# Mutating an antibody Fv against a biotin-requiring enzyme

The surface covered by this antibody Fv combined exposed strands with neighbouring loops, presenting hydrophobic side chains, open backbone and charges of both signs. It belonged to a biotin-requiring enzyme from Actinomycetes, possibly a single domain of it. All structures and outcomes here were computed, and none was tested by experiment.

Target sequence: MTELLFPALGRRPAGRSPVRGVLVRWLAADGSAVHVGDRLAEVRSAGDLVGWVPALATGTLWHQVRAGEVLCAGAVVGLID

Starting Fv: VH: QVQLQESGPGLVKPSETLSLTCSISGVSIRGSDWSWIRQSPGKGLEWIGYIDYRGTTNYNPSLKSRLTISVDTSKNQFSLKITSVTAADTAVYYCASPGPVLRGILAYWGQGTPVTVSS VL: EIVLTQSPATLSVSPGGRASLSCRASQSVRNSLSWYQQKPGQAPRLVIYGASYLGTDISPRFSGSRSGTDFNLTISRMQSGDFAVYFCQQYYSLPFTFGQGTKLEIK

Computed backbone of the complex, before any changes:
């Protein structure tokens, strides 16, 4: 079982608070088969950075958060079984 | 280590087709967008276009009618063709990518390959 | 198409000094602006993205900022490796575009 984490979209000089963001939408359906490297979700951070949650393994994707949820880097957003 | 390497002829005759390949190592082609950029003294840095692993392309409108960008997943390579070249297409050509997480930035670059269009 | 105008064209700074480079966008790009460093014979290297975030392995002597459509790259305590040409790039809307560059040279 592989945990998928909300990605760190940016690094700034030391002393800054962790950057929050939102999972904008899932690109792969709950319970679907996925391959390593697939784009699974679109994310956006404060400051308008746009990025992706990549699949870290091949297997079955299980969503752990809903679209629209506000998260910090390192929060578990999905599992691959 | 992610590495990109351009290859192709350095000299192309006017009206012919410029053809370049970018070989990708250290990462699968599946997880990113793959871009072509060129640099010339007259126009500086110019974004040509990108392709994702599924073959979806976005081209600079200024070049769109003459461009083809393709991907070969089995070789972990993507390519550029520009037809009907003129002296204005003389430049150093780079392939580049944001990597798997971020959109639109160019975190990884090839070393560049000069292409001259001359009779 | 979004035009990025860099100023000055050339900036001379003594080693150990501080440089400030400007990039102005012709319309809003929000924070979707990057800065690249390029030395002779080399590919550009990502320094700043998202207006203010550091690229991989980039020293915190580099910082970026935004005020509306005006963007700045600041380099403190200039080292010999920092003298190069710097380009801004917007990735807000297609086609993505670059500024014309600022040459940062030793005084």

Residues were numbered sequentially along each chain, without an antibody numbering scheme. In each round, a script mutated the best design so far, called the template.

## Round 1: Light-chain R30F and Y53W

Light-chain Arg30 formed a salt bridge with target Asp48, while light-chain Tyr53 lay against target Gly10, Arg11, Arg12 and Leu49. After R30F and Y53W, predicted binding fell steeply relative to the template. The variant could not be placed reliably. Either the lost charge or the larger ring at position 53 might have been responsible.

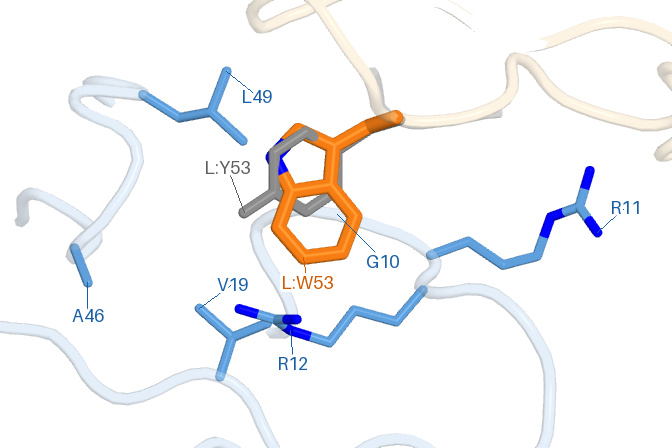
Light-chain Y53W near target Gly10, Arg11, Arg12 and Leu49, with the old side chain gray, the new one orange and target residues blue. These views use one predicted model apiece and draw its polar contacts as dashes; the text counts only contacts that most of the models share.

## Round 2: Light-chain R30W

This mutation replaced the same arginine, the partner of target Asp48, on its own. When R30W was introduced, modelled binding held about steady, and the template was retained. Trp30 found no lasting contact, and light-chain Asn31 lost its hydrogen bonds to target Gly47 and Asp48. The salt bridge thus seemed dispensable, making Y53W the likelier cause in round 1.

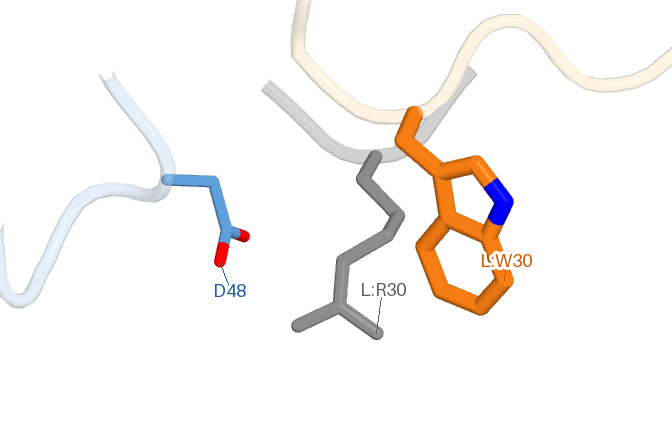
Light-chain R30W beside target Asp48.

## Round 3: Heavy-chain V101A and L102T

In CDR-H3, heavy-chain Val101 rested on target Pro7 and made a backbone hydrogen bond with target Trp52, while heavy-chain Leu102 contacted target Leu9. Together, V101A and L102T were predicted to be strongly unfavorable. No dependable binding geometry emerged. Both side chains had shrunk, probably leaving hydrophobic surface uncovered, but their effects could not be separated.

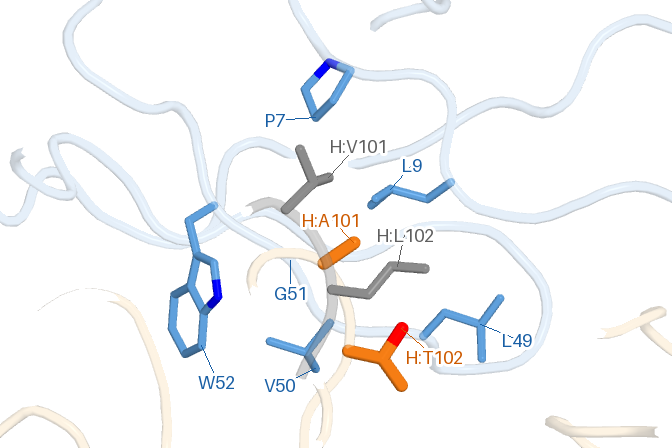
Heavy-chain V101A and L102T near target Pro7, Leu9 and Trp52.

## Round 4: Heavy-chain L102Y

Here only the leucine touching target Leu9 was exchanged. Following L102Y, the Fv was expected to bind far more weakly. Its position on the target became uncertain. A broad, rigid ring with a polar hydroxyl presumably fitted poorly where a branched aliphatic side chain had sat.

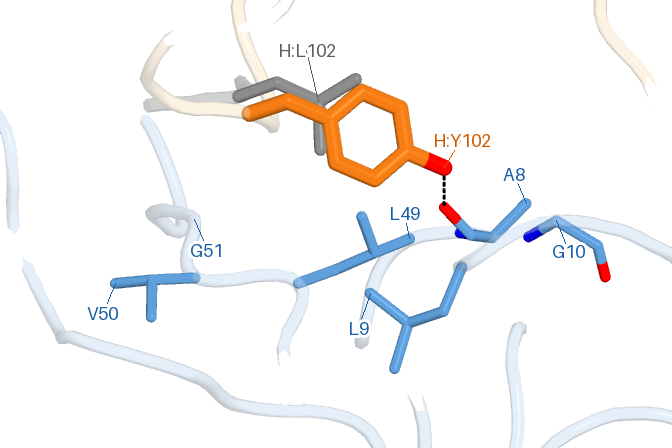
Heavy-chain L102Y near target Leu9, Leu49 and Val50.

## Round 5: Heavy-chain L102R and light-chain Y53M

Heavy-chain Leu102 contacted target Leu9, and light-chain Tyr53 covered the adjoining target loop and Leu49. The modelled grip of the L102R/Y53M variant loosened greatly. No convincing complex was obtained. A charge placed against a leucine, the loss of a flat aromatic face, or both could have explained this.

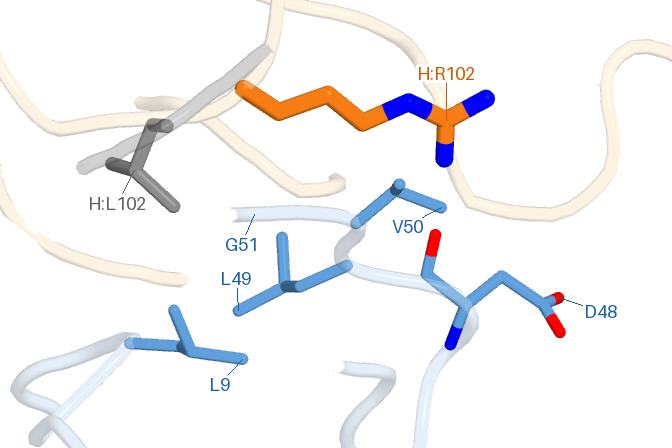
Heavy-chain L102R, laid onto the template's pose, near target Leu9, Leu49 and Val50.

## Round 6: Heavy-chain R103K

Heavy-chain Arg103 lay against target Val50 and Trp52, with a backbone hydrogen bond to Val50. According to the model, R103K moved binding upward, and the variant became the template. Lysine kept these contacts, and light-chain Ser63 now touched target Pro13. The slimmer cationic tip may have suited the tryptophan better, although the contacts did not establish this.

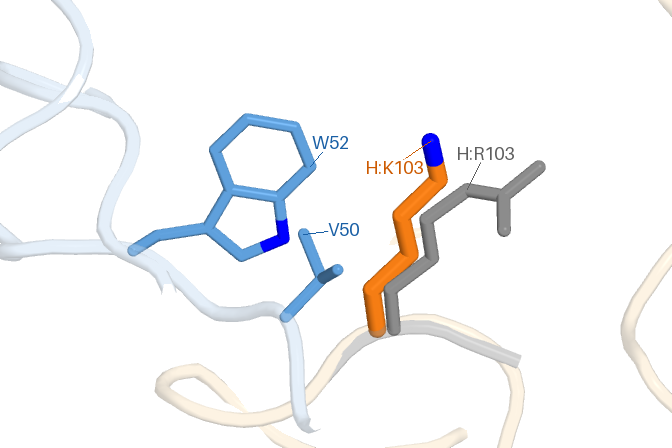
Heavy-chain R103K against target Val50 and Trp52.

## Round 7: Heavy-chain V101L

In the new template, heavy-chain Val101 touched target Pro7 and Pro54 and paired its backbone with target Trp52. When V101L was introduced, predicted binding declined sharply. The variant had no trustworthy placement. Because leucine is also hydrophobic, shape probably mattered: compact, beta-branched valine favors an extended backbone and may have fitted the prolines more closely.

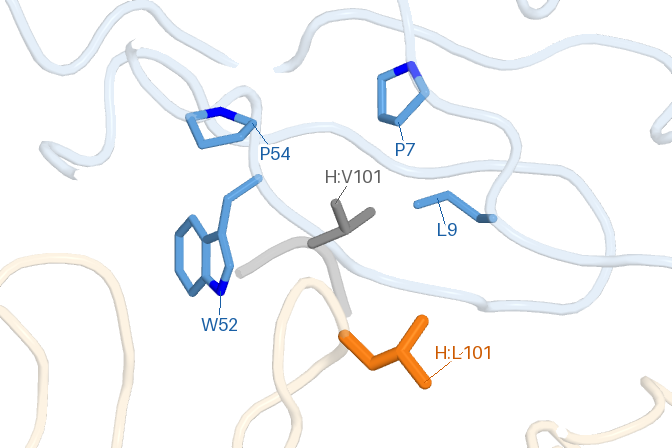
Heavy-chain V101L, laid onto the template's pose, near target Pro7, Trp52 and Pro54.

## Round 8: Heavy-chain K103M and light-chain G50M

Heavy-chain Lys103 sat against target Val50 and Trp52, and light-chain Gly50 only grazed target Leu49. The combination of K103M and G50M was computed to be highly unfavorable. Where the Fv sat could no longer be resolved. Methionine removed a charge at one site and may have crowded the other, but neither change was tested alone.

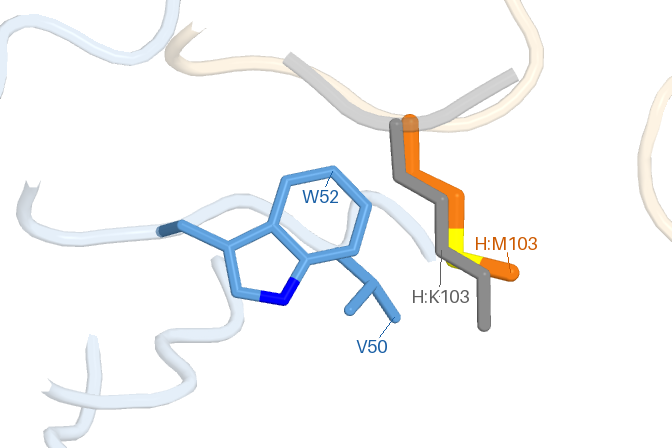
Heavy-chain K103M beside target Val50 and Trp52.

## Round 9: Heavy-chain A107D and light-chain P95T

Neither heavy-chain Ala107 nor light-chain Pro95 made consistent contact with the target. Following A107D and P95T, the Fv was predicted to bind more strongly, and both were carried forward. The new residues also stayed clear of the target, while some light-chain contacts with target Arg11 and Pro13 disappeared. The contacts did not explain the gain, which might have reflected altered loop conformations.

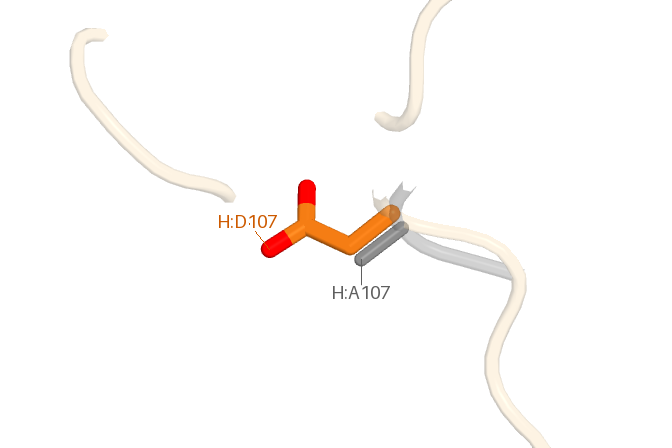
Heavy-chain A107D, with no target residue close enough to be drawn.

## Round 10: Heavy-chain K103R

This mutation restored arginine where lysine met target Val50 and Trp52. The predicted grip of the K103R variant loosened, so lysine stayed. Arginine made the same contacts, and light-chain Pro60 reached target Pro13. Lysine had now been preferred in two backgrounds, for reasons that the contacts alone did not reveal.

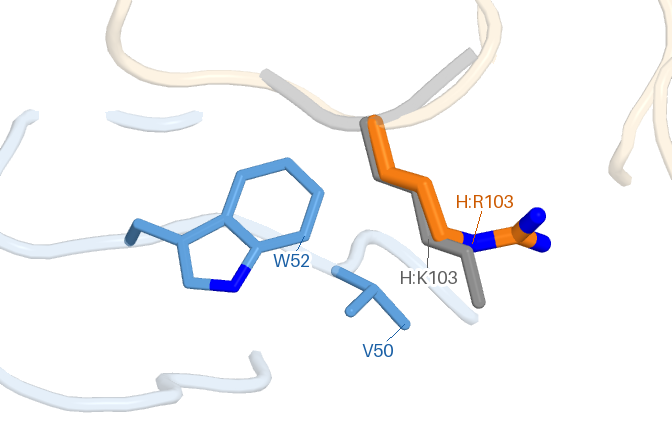
Heavy-chain K103R against target Val50 and Trp52.

## Round 11: Heavy-chain L102K and light-chain R30K

Heavy-chain Leu102 still leaned on target Leu9, whereas light-chain Arg30 now merely brushed target Asp48. With L102K and R30K, computed binding moved downward. Lys102 only skimmed Leu9 and target residues 50–52, and Lys30 made no stable contact. Light-chain Asn31 lost its hydrogen bond to Asp48, although contacts were added at target Arg11 and Pro18. Given rounds 2 and 4, losing the leucine was the likelier cause.

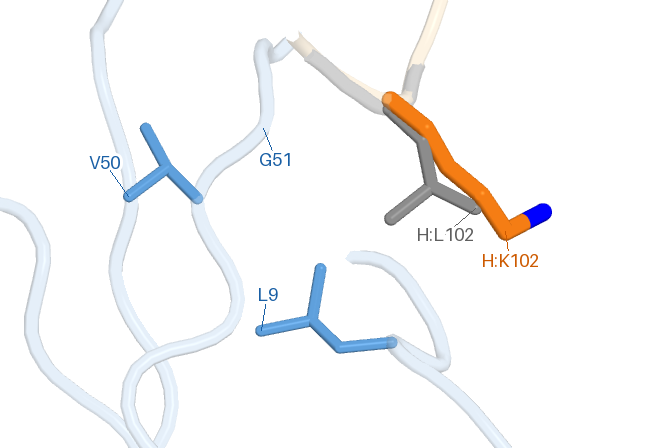
Heavy-chain L102K near target Leu9, Val50 and Gly51.

## Round 12: Heavy-chain G104D and light-chain S32R

Heavy-chain Gly104 and light-chain Ser32 had no persistent target contacts. When G104D and S32R were introduced, predicted binding improved, and this variant became the template. Arg32 lay against target Asp48 and formed a salt bridge with it, while light-chain Asn31 lost its hydrogen bond there. Asp104 stayed off the target. The new charge pair offered a plausible explanation, but either mutation could have contributed.

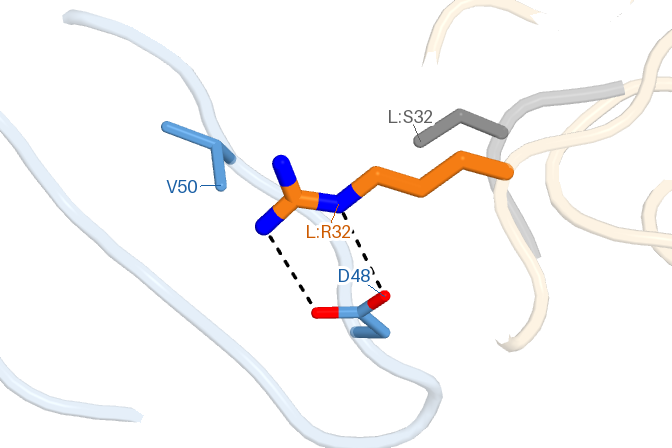
Light-chain S32R near target Asp48 and Val50.

## Round 13: Heavy-chain R30Y and light-chain Y53L

Heavy-chain Arg30 lightly touched target His35, Gly37 and Asp38, while light-chain Tyr53 spanned target Gly10, Arg11, Arg12, Gly47 and Leu49. The model rated R30Y with Y53L as very unfavorable. Tyr30 just grazed Gly37, and Leu53 retained only Leu49. Losing the ring's coverage of the loop was probably the greater cost, although it was not isolated.

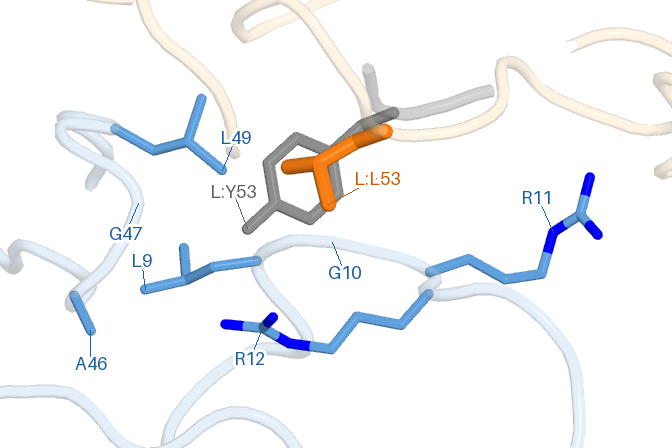
Light-chain Y53L near target Gly10, Arg11, Arg12, Gly47 and Leu49.

## Round 14: Heavy-chain S32R and D33N

Heavy-chain Ser32 made a marginal contact with target Arg39, and heavy-chain Asp33 formed a salt bridge with it. Following S32R and D33N, the Fv was expected to bind much more weakly. Asn33 scarcely reached Arg39, and the new Arg32 held no target contact. Heavy-chain Asp52 took over the salt bridge, but heavy-chain Arg54 also approached Arg39. Removing an acid and adding a base probably made this region too positive.

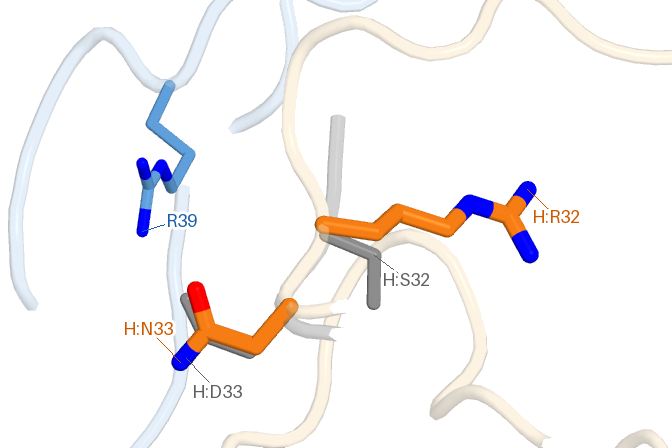
Heavy-chain D33N and S32R near target Arg39.

## Round 15: Heavy-chain S32A and light-chain R32S

Heavy-chain Ser32 brushed target Arg39, and light-chain Arg32 was paired with target Asp48. With S32A and R32S, the modelled grip neither tightened nor loosened appreciably, and the template was retained. Ala32 still brushed Arg39. Light-chain Ser32 had no lasting contact, but neighbouring Asn31 now packed against Asp48 and hydrogen-bonded to it, perhaps compensating. Arg32 therefore seemed replaceable, leaving open whether G104D had driven the gain in round 12.

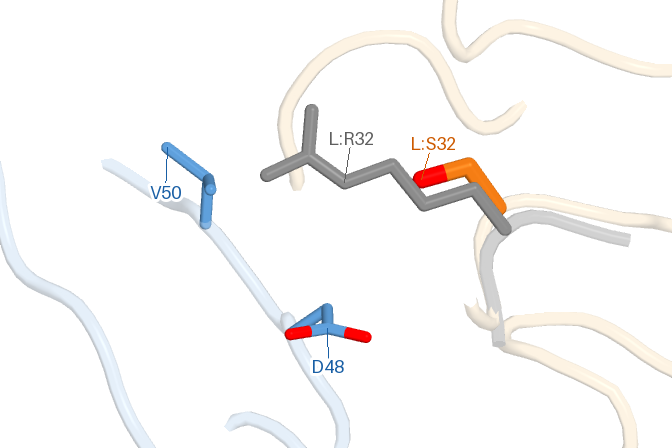
Light-chain R32S near target Asp48 and Val50.

## The resulting design

The best design came from round 12 and carried heavy-chain R103K, G104D and A107D with light-chain S32R and P95T. It was predicted to bind far better than the starting Fv, with a confidently modelled interface.

Final Fv: VH: QVQLQESGPGLVKPSETLSLTCSISGVSIRGSDWSWIRQSPGKGLEWIGYIDYRGTTNYNPSLKSRLTISVDTSKNQFSLKITSVTAADTAVYYCASPGPVLKDILDYWGQGTPVTVSS VL: EIVLTQSPATLSVSPGGRASLSCRASQSVRNRLSWYQQKPGQAPRLVIYGASYLGTDISPRFSGSRSGTDFNLTISRMQSGDFAVYFCQQYYSLTFTFGQGTKLEIK

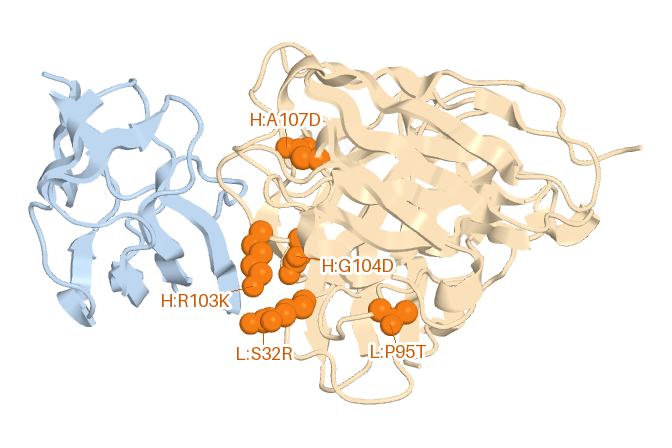
The final complex, with the target pale blue, the Fv pale orange and side chains that differ from the start as orange spheres.

## What the target favored

The predictions favored a CDR-H3 that paired its backbone with target Val50 and Trp52. Within it, they preferred compact valine at heavy-chain 101 against target Pro7 and Pro54, leucine at 102 against target Leu9, and lysine over arginine at 103 against Val50 and Trp52.

On either side, they favored tyrosine at light-chain 53, covering target residues 10–12 and Leu49, and aspartate at heavy-chain 33, facing target Arg39. Both preferences rested on paired mutations. Target Asp48 was less demanding, accepting arginine or asparagine partners from CDR-L1. Aspartates at heavy-chain 104 and 107 and threonine at light-chain 95 accompanied predicted gains without touching the target.

The changes to avoid, by these predictions, were resizing heavy-chain Val101, putting aromatic or polar residues at heavy-chain 102, replacing light-chain Tyr53, combining methionines at heavy-chain 103 and light-chain 50, and making the surface opposite target Arg39 more positive.